A binder for this bacterial type II toxin-antitoxin system RelE/ParE family toxin faces a mixed surface. Acidic and basic side chains sit among hydrophobic ones, and covering the greasy patches risks stripping water from the charges beside them.

Target sequence: MTDIDIKKKINAVFFKTPAGHEPVKETLKDLGRPTKTVVGEDIRFVELNWRVDRPYVDRLRSGSGEYEKSVYEVRHTVETLEYRTLFFVYDNLMVLVHFFHKTTRKTPKSELDLSWKRMKEWVHEQKSAENVAKSTRRKK

Starting minibinder, 67 residues: EDFLLQYFLEGVSFPEFVEFLKKRKKERLEDYGGSDEQRERVEESYRQFLLEILAEYKRRGLDPADV

Predicted structure:
């Protein structure tokens, strides 16, 4: 019995603080239907189809230089309401860093700043964990 | 341990979710226009999604006819 061969191109994970809090996951849990169903399906669509472009995913402008890692947005439209899930890519992960109701034409700088702050924190913790793993393996 | 799988299925029966996926697929196909290659990719992704949903309902011990 197998065999459903579900092949995701990229895997969604939630940003987590060093203390273990997952603010995006908690926000998604609080959504009612039909918003919850639409948002979840939009994210799964990206997982199955990555690389996804407009109209569903857009690459937000990153700063030049050391801030060249791209932040992307998944667009959610529920009736007349617009929502966004912001993420960045690390290896085969789409790391979900922010979710918000979009009420303006441009993504506010504060939403981008939060996303970049969370991205830097997550990457720092991830690289620290990878360095610990390398140390415990003892190279010969 | 796929949070999203449990998330979007919470409180939705199998027939309800199948109808939702049919609607979403139609919307995606309208957005991507008439390219056969693009249409085929969308069709394949929804086939994979439906298979994932069927496997999950079977894993929960739910018969599609019972939902």
């Amino acid at each position: 019995m197998t065999d459903i061969d579900i092949k995701k191109k990229i895997n969604a994970v939630f940003f987590k603080t060093p203390a273990g809090h997952e603010p995006v996951k908690e926000t998604l849990k609080d959504l009612g239907r039909p918003t919850k169903t639409v948002v979840g399906e939009d994210i799964r669509f990206v997982e199955l189809n990555w690389r996804v472009d407009r109209p569903y995913v857009d690459r937000l402008r990153s700063g030049s230089g050391e801030y060249e890692k791209s932040v992307y947005e998944v667009r959610h439209t529920v009736e007349t309401l617009e929502y966004r899930t912001l993420f960045f890519v690390y290896d085969n992960l789409m790391v979900l860093v922010h979710f918000f109701h979009k009420t303006t034409r441009k993504t506010p700088k504060s939403e981008l700043d939060l996303s970049w702050k969370r991205m830097k924190e997550w990457v720092h913790e991830q690289k620290s964990a990878e360095n610990v793993a390398k140390s415990t393996r003892r190279k010969k | 341990e796929d949070f999203l799988l449990q998330y979007f299925l919470e409180g939705v029966s199998f027939p309800e979710f199948v109808e939702f996926l049919k609607k979403r697929k139609k919307e995606r196909l309208e957005d991507y226009g008439g390219s056969d290659e693009q249409r085929e990719r969308v069709e394949e992704s929804y086939r994979q999604f439906l298979l994932e949903i069927l496997a999950e309902y079977k894993r929960r011990g739910l018969d599609p006819a019972d939902v």

All structures and outcomes here come from computation, and none is measured in an experiment. Each candidate makes its swaps in the parent sequence, the best binder so far.

## Candidate 1

Binder Arg24 forms salt bridges with target Glu41 and Asp42, binder Asp31 hydrogen-bonds to target Tyr56, and binder Gln48 is peripheral. What do p.Arg24His, p.Asp31Phe and p.Gln48Phe do?

Predicted affinity is much lower. His24 offers hydrogen bonds instead of salt bridges, and Phe31 finds no lasting partner. These losses probably outweigh Phe48's contact with target Ile6.

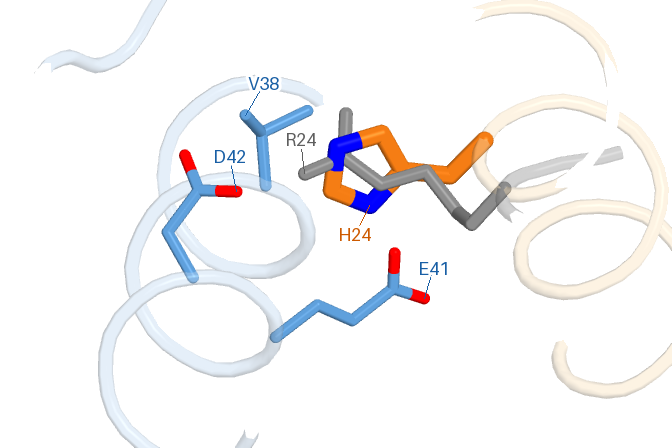
The p.Arg24His swap, old side chain gray and new orange, with target Val38, Glu41 and Asp42 in blue. Each close-up shows one of several predicted models, with close polar atoms joined by dashes; only those that persist from model to model count as bonds in the text.

## Candidate 2

What follows from p.Tyr7Trp, p.Arg28Glu and p.Leu51Phe, where the tyrosine hydrogen-bonds to the target's Leu28 backbone, the arginine pairs with its Glu41 and Asp42, and the leucine meets its Ile4?

The candidate comes out far behind in the prediction. No reliable complex emerges, though a glutamate facing two acids would plausibly be repelled.

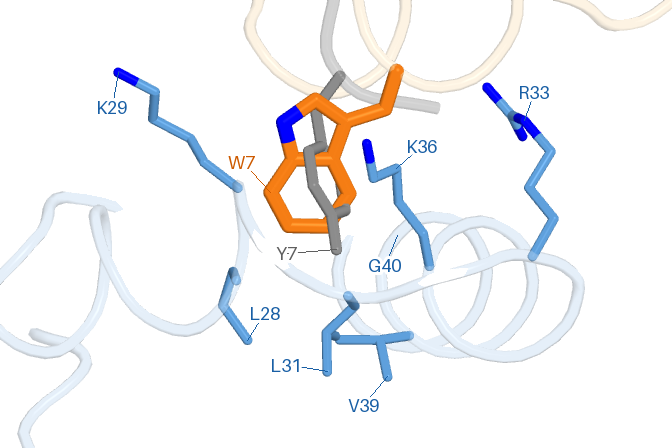
The p.Tyr7Trp swap with target Leu28, Lys36 and Gly40.

## Candidate 3

Binder Leu4 rests on target Ile43, binder Phe8 on target Gly40 and Arg44, and binder Phe20 on target Thr37, Val38 and Glu41. How do p.Leu4Trp, p.Phe8His and p.Phe20Asn fare?

Predicted binding is sharply reduced. Trp4 lies against target Gly40, Glu41 and Arg44, and His8 against target Thr37 and Glu41, while Asn20 disengages. Making two phenylalanines polar likely sacrifices hydrophobic cover.

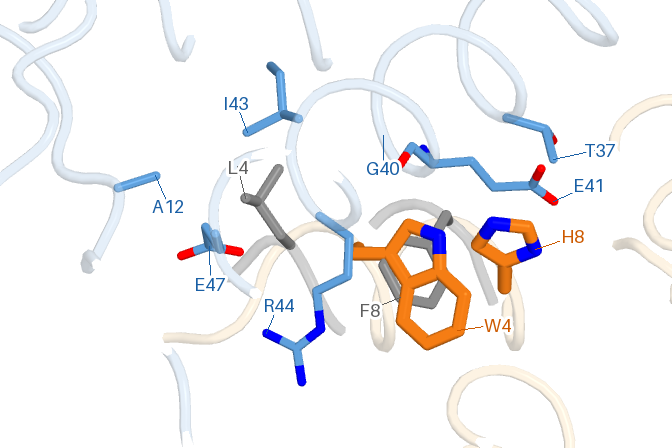
The p.Phe8His and p.Leu4Trp swaps with target Thr37, Gly40, Glu41 and Arg44.

## Candidate 4

Binder Leu5 grazes target Arg44, binder Phe20 covers target Thr37, Val38 and Glu41, and binder Ser45 meets target Leu48 and Asn49. What about p.Leu5Gln, p.Phe20Arg and p.Ser45Thr?

Predicted affinity is far lower. Thr45 keeps a hydrogen bond to target Asn49. Arg20 pairs with target Glu41, but binder Arg28 loses that pairing, suggesting the arginines compete.

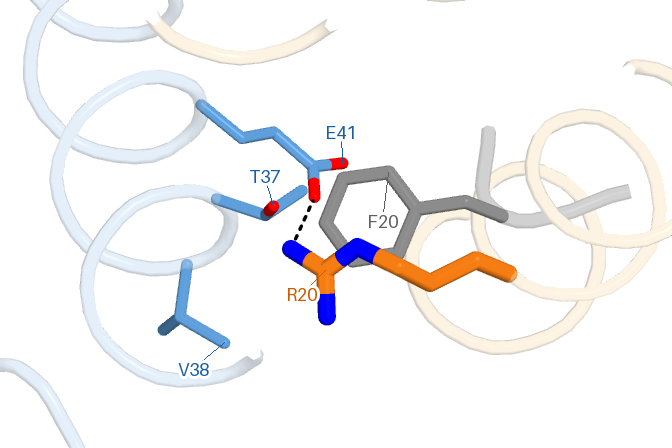
The p.Phe20Arg swap with target Thr37, Val38 and Glu41.

## Candidate 5

Both binder Phe20 and Phe49 lean on target Glu41, and binder Ser45 hydrogen-bonds to target Asn49. Where do p.Phe20Asp, p.Ser45Tyr and p.Phe49Tyr leave the design?

It falls far behind in the prediction, with no trustworthy placement on the target. An acid beside target Glu41 and crowding from Tyr45 are possible causes.

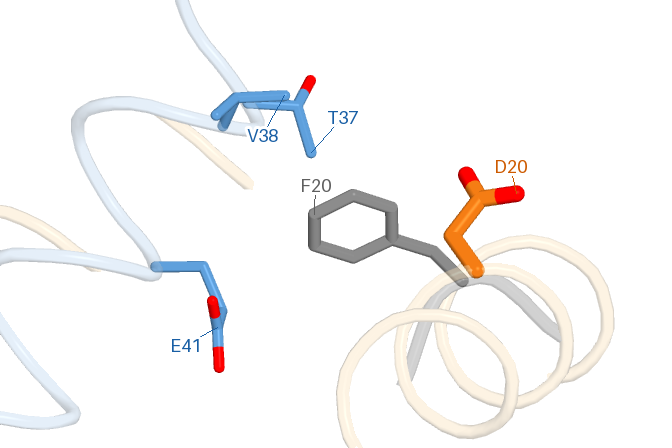
The p.Phe20Asp variant laid onto the parent's pose, with target Thr37, Val38 and Glu41.

## Candidate 6

Binder Glu10, in a loop, pairs with target Lys36. In binder helix 3, Tyr46 hydrogen-bonds to target Glu41, while Glu52 pairs with target Arg44. What do p.Glu10Asn, p.Tyr46Gln and p.Glu52Gly bring?

Predicted binding is reduced. All three interactions vanish, and gains such as a backbone hydrogen bond between Asn10 and target Arg33 apparently cannot compensate.

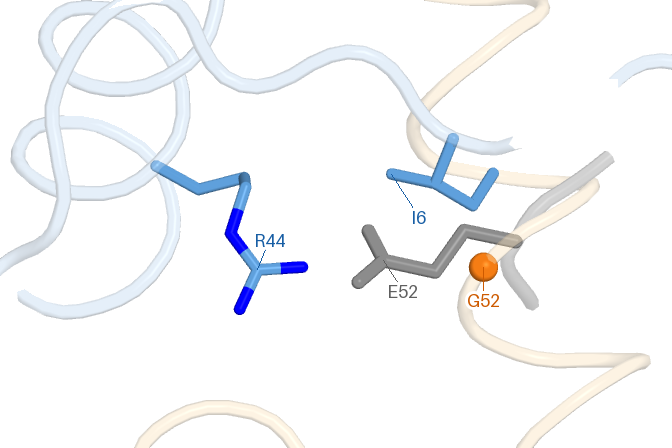
The p.Glu52Gly swap with target Ile6 and Arg44.

## Candidate 7

Binder Arg24 and Arg28 engage target Glu41 and Asp42, while binder Glu52 engages target Arg44. How does the design respond to p.Arg24Phe, p.Arg28Gly and p.Glu52Tyr?

Its predicted affinity is much lower. The modelled arrangement is too uncertain to read, but these replacements cannot form salt bridges, and glycine may loosen helix 2.

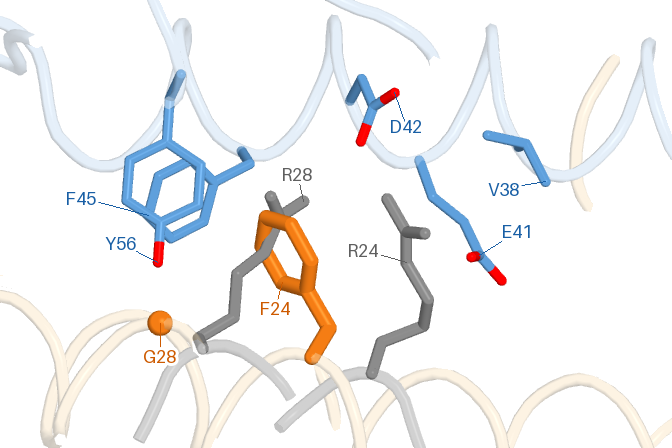
The p.Arg28Gly and p.Arg24Phe swaps with target Glu41, Asp42, Phe45 and Tyr56.

## Candidate 8

What comes of p.Phe20Asn, p.Gln48Glu and p.Leu51Ile, where the ring covers the target's Thr37, Val38 and Glu41, the glutamine is peripheral, and the leucine meets target Ile4?

Predicted binding is greatly reduced. The new residues only skim the target, and binder Asp31 stops packing against target Tyr56. Lost nonpolar contact is the likely cost.

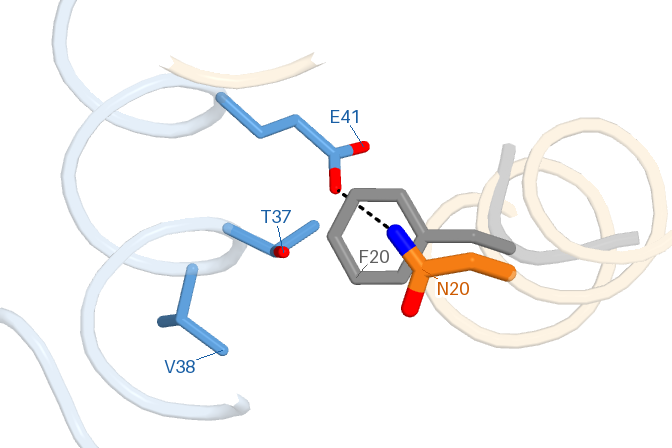
The p.Phe20Asn swap with target Thr37, Val38 and Glu41.

## Candidate 9

Binder Leu5 grazes target Arg44, binder Glu10 pairs with target Lys36, and binder Arg28 with target Glu41 and Asp42. What happens with p.Leu5Gln, p.Glu10Lys and p.Arg28Ile?

The prediction puts this candidate far behind. The binder moves, with Ile28 against target Pro55 and Tyr56. Losing salt bridges at two separate sites probably unmoors it.

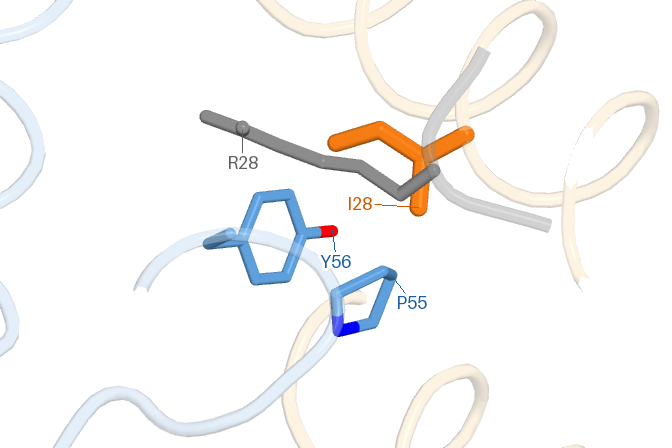
The p.Arg28Ile swap with target Pro55 and Tyr56, the parent laid onto the new pose.

## Candidate 10

Arg28, Asp31 and Tyr32 of binder helix 2 all contact target Tyr56. What results from p.Arg28Met, p.Asp31Leu and p.Tyr32Leu?

Predicted affinity is far lower, and no dependable binding geometry appears. Presumably, greasy side chains cannot replace the arginine's salt bridges and the aspartate's hydrogen bond.

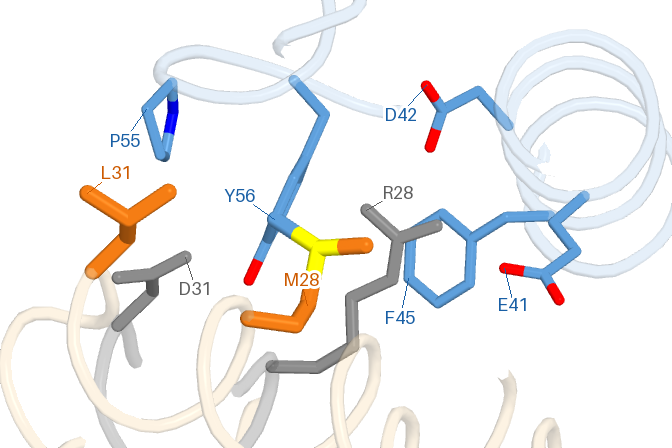
The p.Arg28Met and p.Asp31Leu swaps with target Glu41, Asp42, Pro55 and Tyr56.

## Candidate 11

In binder helix 1, Leu4 touches target Ile43, Leu5 grazes target Arg44, and Phe8 covers target Gly40 and Arg44. How do p.Leu4Trp, p.Leu5Asp and p.Phe8Met fare?

Predicted binding is improved, and this becomes the parent sequence. Trp4 reaches target Ala12, Phe14, Leu28, Gly40, Ile43 and Leu96. Asp5 pairs with target Arg44, and Met8 lies on target Gly40 and Glu41. Fuller packing and the new charge pair may both help, though no swap is tested alone.

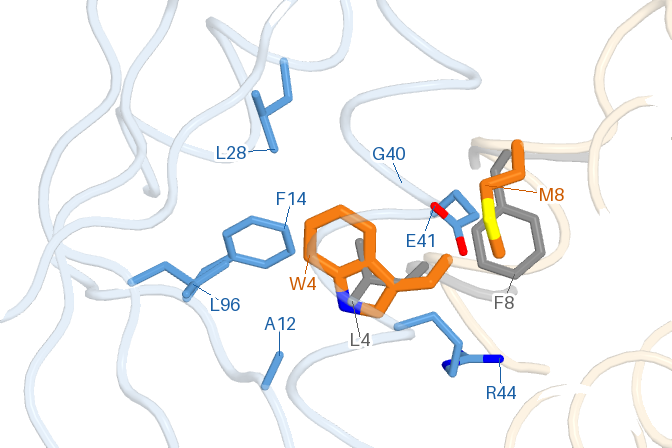
The p.Leu4Trp and p.Phe8Met swaps with target Ala12, Phe14, Leu28 and Gly40.

## Candidate 12

Binder Trp4 now fills that hydrophobic patch, binder Phe20 covers target Thr37, Val38 and Glu41, and binder Asp31 hydrogen-bonds to target Tyr56. What about p.Trp4Leu, p.Phe20Val and p.Asp31Arg?

Predicted affinity is lower. The replacements keep only target Ile43, Thr37 and Pro55, respectively, so thinner contact across these sites may be responsible.

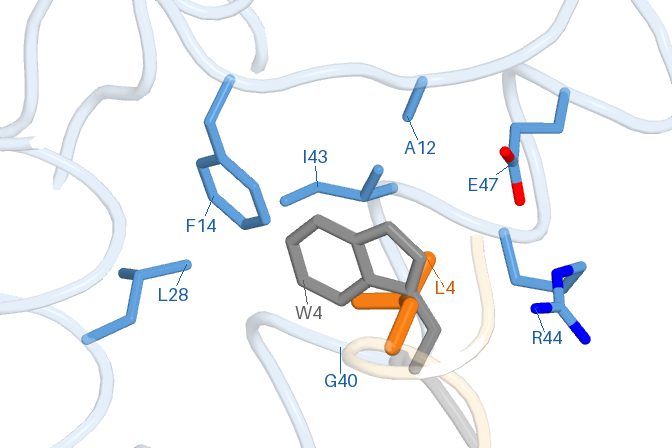
The p.Trp4Leu swap with target Ala12, Phe14, Leu28 and Ile43.

## Candidate 13

Binder Glu27 brushes target Tyr56. Binder Arg28 and Tyr32 press against target Phe45 and Tyr56, the arginine also pairing with target Glu41 and Asp42. What do p.Glu27Gln, p.Arg28Asp and p.Tyr32Phe do?

They leave the candidate far behind in the prediction. The binder repositions, with Phe32 on target Pro55, and binder Tyr7 loses its hold on target Leu28. Charge reversal near the two acids is a likely contributor.

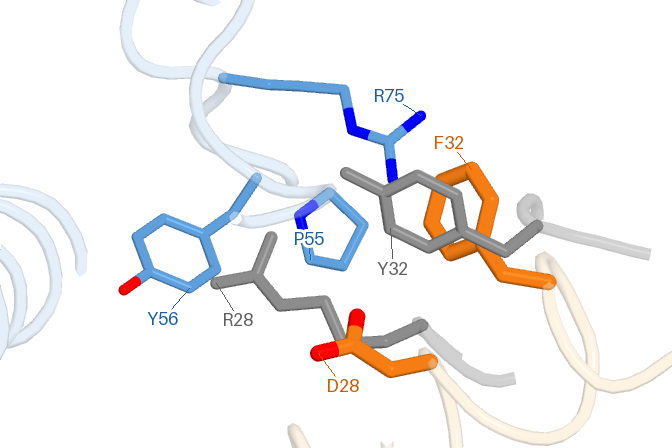
The p.Arg28Asp and p.Tyr32Phe swaps with target Pro55, Tyr56 and Arg75, the parent laid onto the new pose.

## Candidate 14

Binder Asp5 pairs with target Arg44, binder Arg41 skims target Asn49, and binder Phe49 rests on target Glu41, Arg44 and Leu48. What follows from p.Asp5Leu, p.Arg41Ala and p.Phe49Met?

Predicted affinity is higher, and all three swaps enter the parent sequence. Leu5 gives up the salt bridge, while Met49 keeps the ring's partners and adds target Phe45. A flexible side chain may fit this surface more closely.

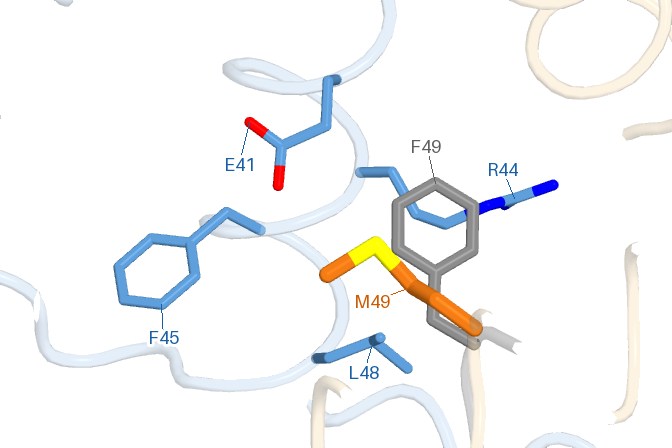
The p.Phe49Met swap with target Glu41, Arg44, Phe45 and Leu48.

## Candidate 15

Binder Trp4 occupies the patch around target Phe14. In binder helix 3, Glu37 has no lasting target contact, and Val42 skims target Asn49. What happens with p.Trp4Leu, p.Glu37Gly and p.Val42Ile?

This candidate comes out ahead in the prediction and becomes the parent sequence. Leu4 keeps only target Ile43, and the other two add nothing directly, so local contacts do not explain the gain. Subtle resettling might: binder Asp2 gains a salt bridge with target Lys8, and binder Glu27 and Tyr32 gain hydrogen bonds involving backbone atoms with target Tyr56 and Asp53, respectively.

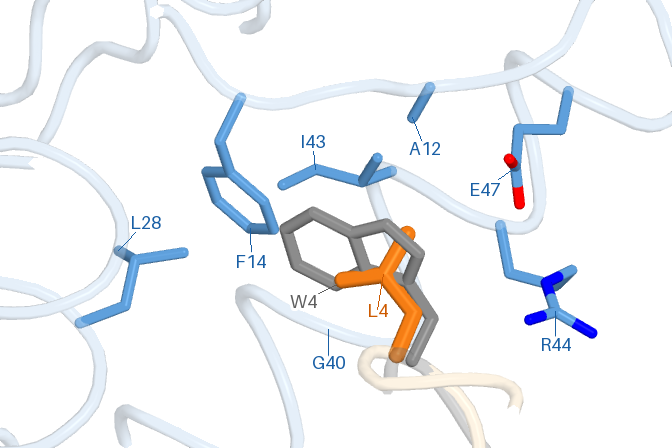
The p.Trp4Leu swap with target Phe14, Leu28, Gly40 and Ile43.

## Candidate 16

Binder Asp2 pairs with target Lys8 and Arg44, while binder Tyr7 and Tyr32 hydrogen-bond to the target backbone at Leu28 and Asp53. What comes of p.Asp2Arg, p.Tyr7Asp and p.Tyr32Thr?

Predicted binding is reduced. The replacements make glancing contact at most. The binder's N-terminus gains backbone hydrogen bonds with target Ala12 and Phe14, seemingly too little to offset the lost rings and salt bridges.

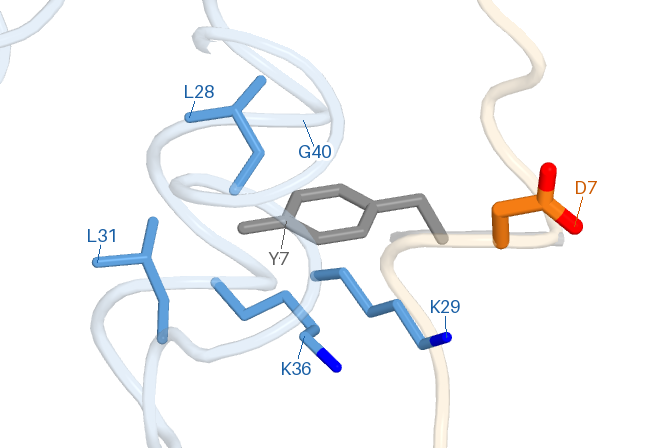
The p.Tyr7Asp swap with target Leu28, Lys36 and Gly40.

## Candidate 17

Binder Val12 brushes target Arg33. Binder Tyr32 and Tyr46 both meet target Phe45, the latter also hydrogen-bonding to target Glu41. How do p.Val12Glu, p.Tyr32Lys and p.Tyr46Lys fare?

Predicted affinity is much lower. In a displaced binder, Glu12 pairs with target Arg33 and Lys32 hydrogen-bonds to the target's Arg75 backbone, but Lys46 disengages. The lost aromatic packing probably matters more than these gains.

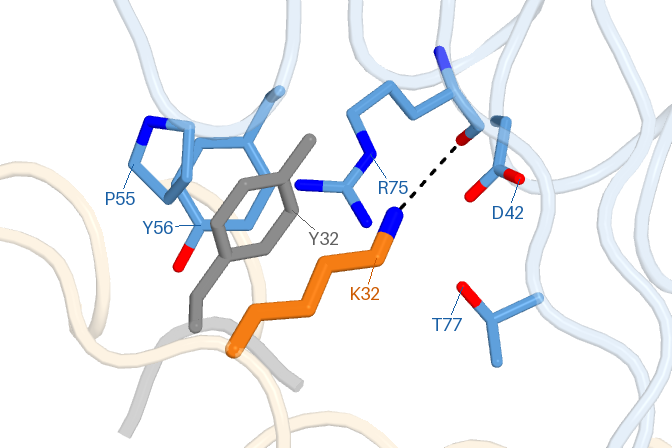
The p.Tyr32Lys swap with target Pro55, Tyr56 and Arg75, the parent laid onto the new pose.

## Candidate 18

Binder Phe17 touches target Thr37, binder Arg28 bridges target Glu41 and Asp42, and binder Tyr46 meets target Glu41 and Phe45. What results from p.Phe17Trp, p.Arg28Ala and p.Tyr46Arg?

Predicted binding is greatly reduced. Trp17 keeps target Thr37 and Arg46 pairs with target Glu41, but Ala28 only grazes target Tyr56. An arginine elsewhere apparently cannot reproduce the original's combination of charge and packing.

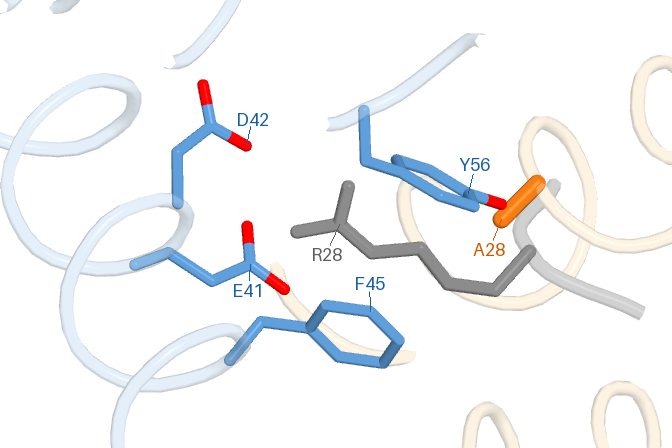
The p.Arg28Ala swap with target Glu41, Asp42, Phe45 and Tyr56.

## What the target asks of a binder

Candidate 15 is the best overall, far ahead of the start in the prediction. Its net swaps are p.Phe8Met, p.Glu37Gly, p.Arg41Ala, p.Val42Ile and p.Phe49Met.

Final sequence: EDFLLQYMLEGVSFPEFVEFLKKRKKERLEDYGGSDGQREAIEESYRQMLLEILAEYKRRGLDPADV

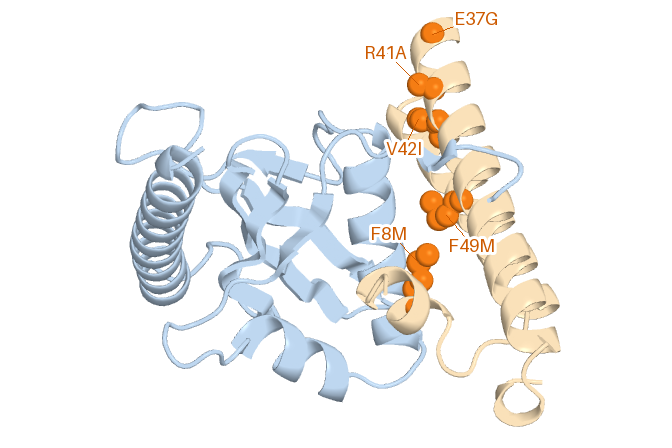
The final complex, target pale blue and binder pale orange, with side chains that differ from the start as orange spheres.

Because swaps come in groups, individual roles are inferred. The predictions favor arginines at binder positions 24 and 28 facing target Glu41 and Asp42, with binder Phe20 covering the adjacent surface. They also favor tyrosines at binder positions 7, 32 and 46, each combining packing with a hydrogen bond. Acids at binder positions 2, 10 and 52 meet target Lys8, Lys36 and Arg44, and binder Asp31 hydrogen-bonds to target Tyr56. Methionine suits binder positions 8 and 49, while position 4 accepts leucine or tryptophan.

The predictions disfavor neutralizing or reversing those arginines, making position 20 small or polar, and trading the interface tyrosines for small or charged side chains.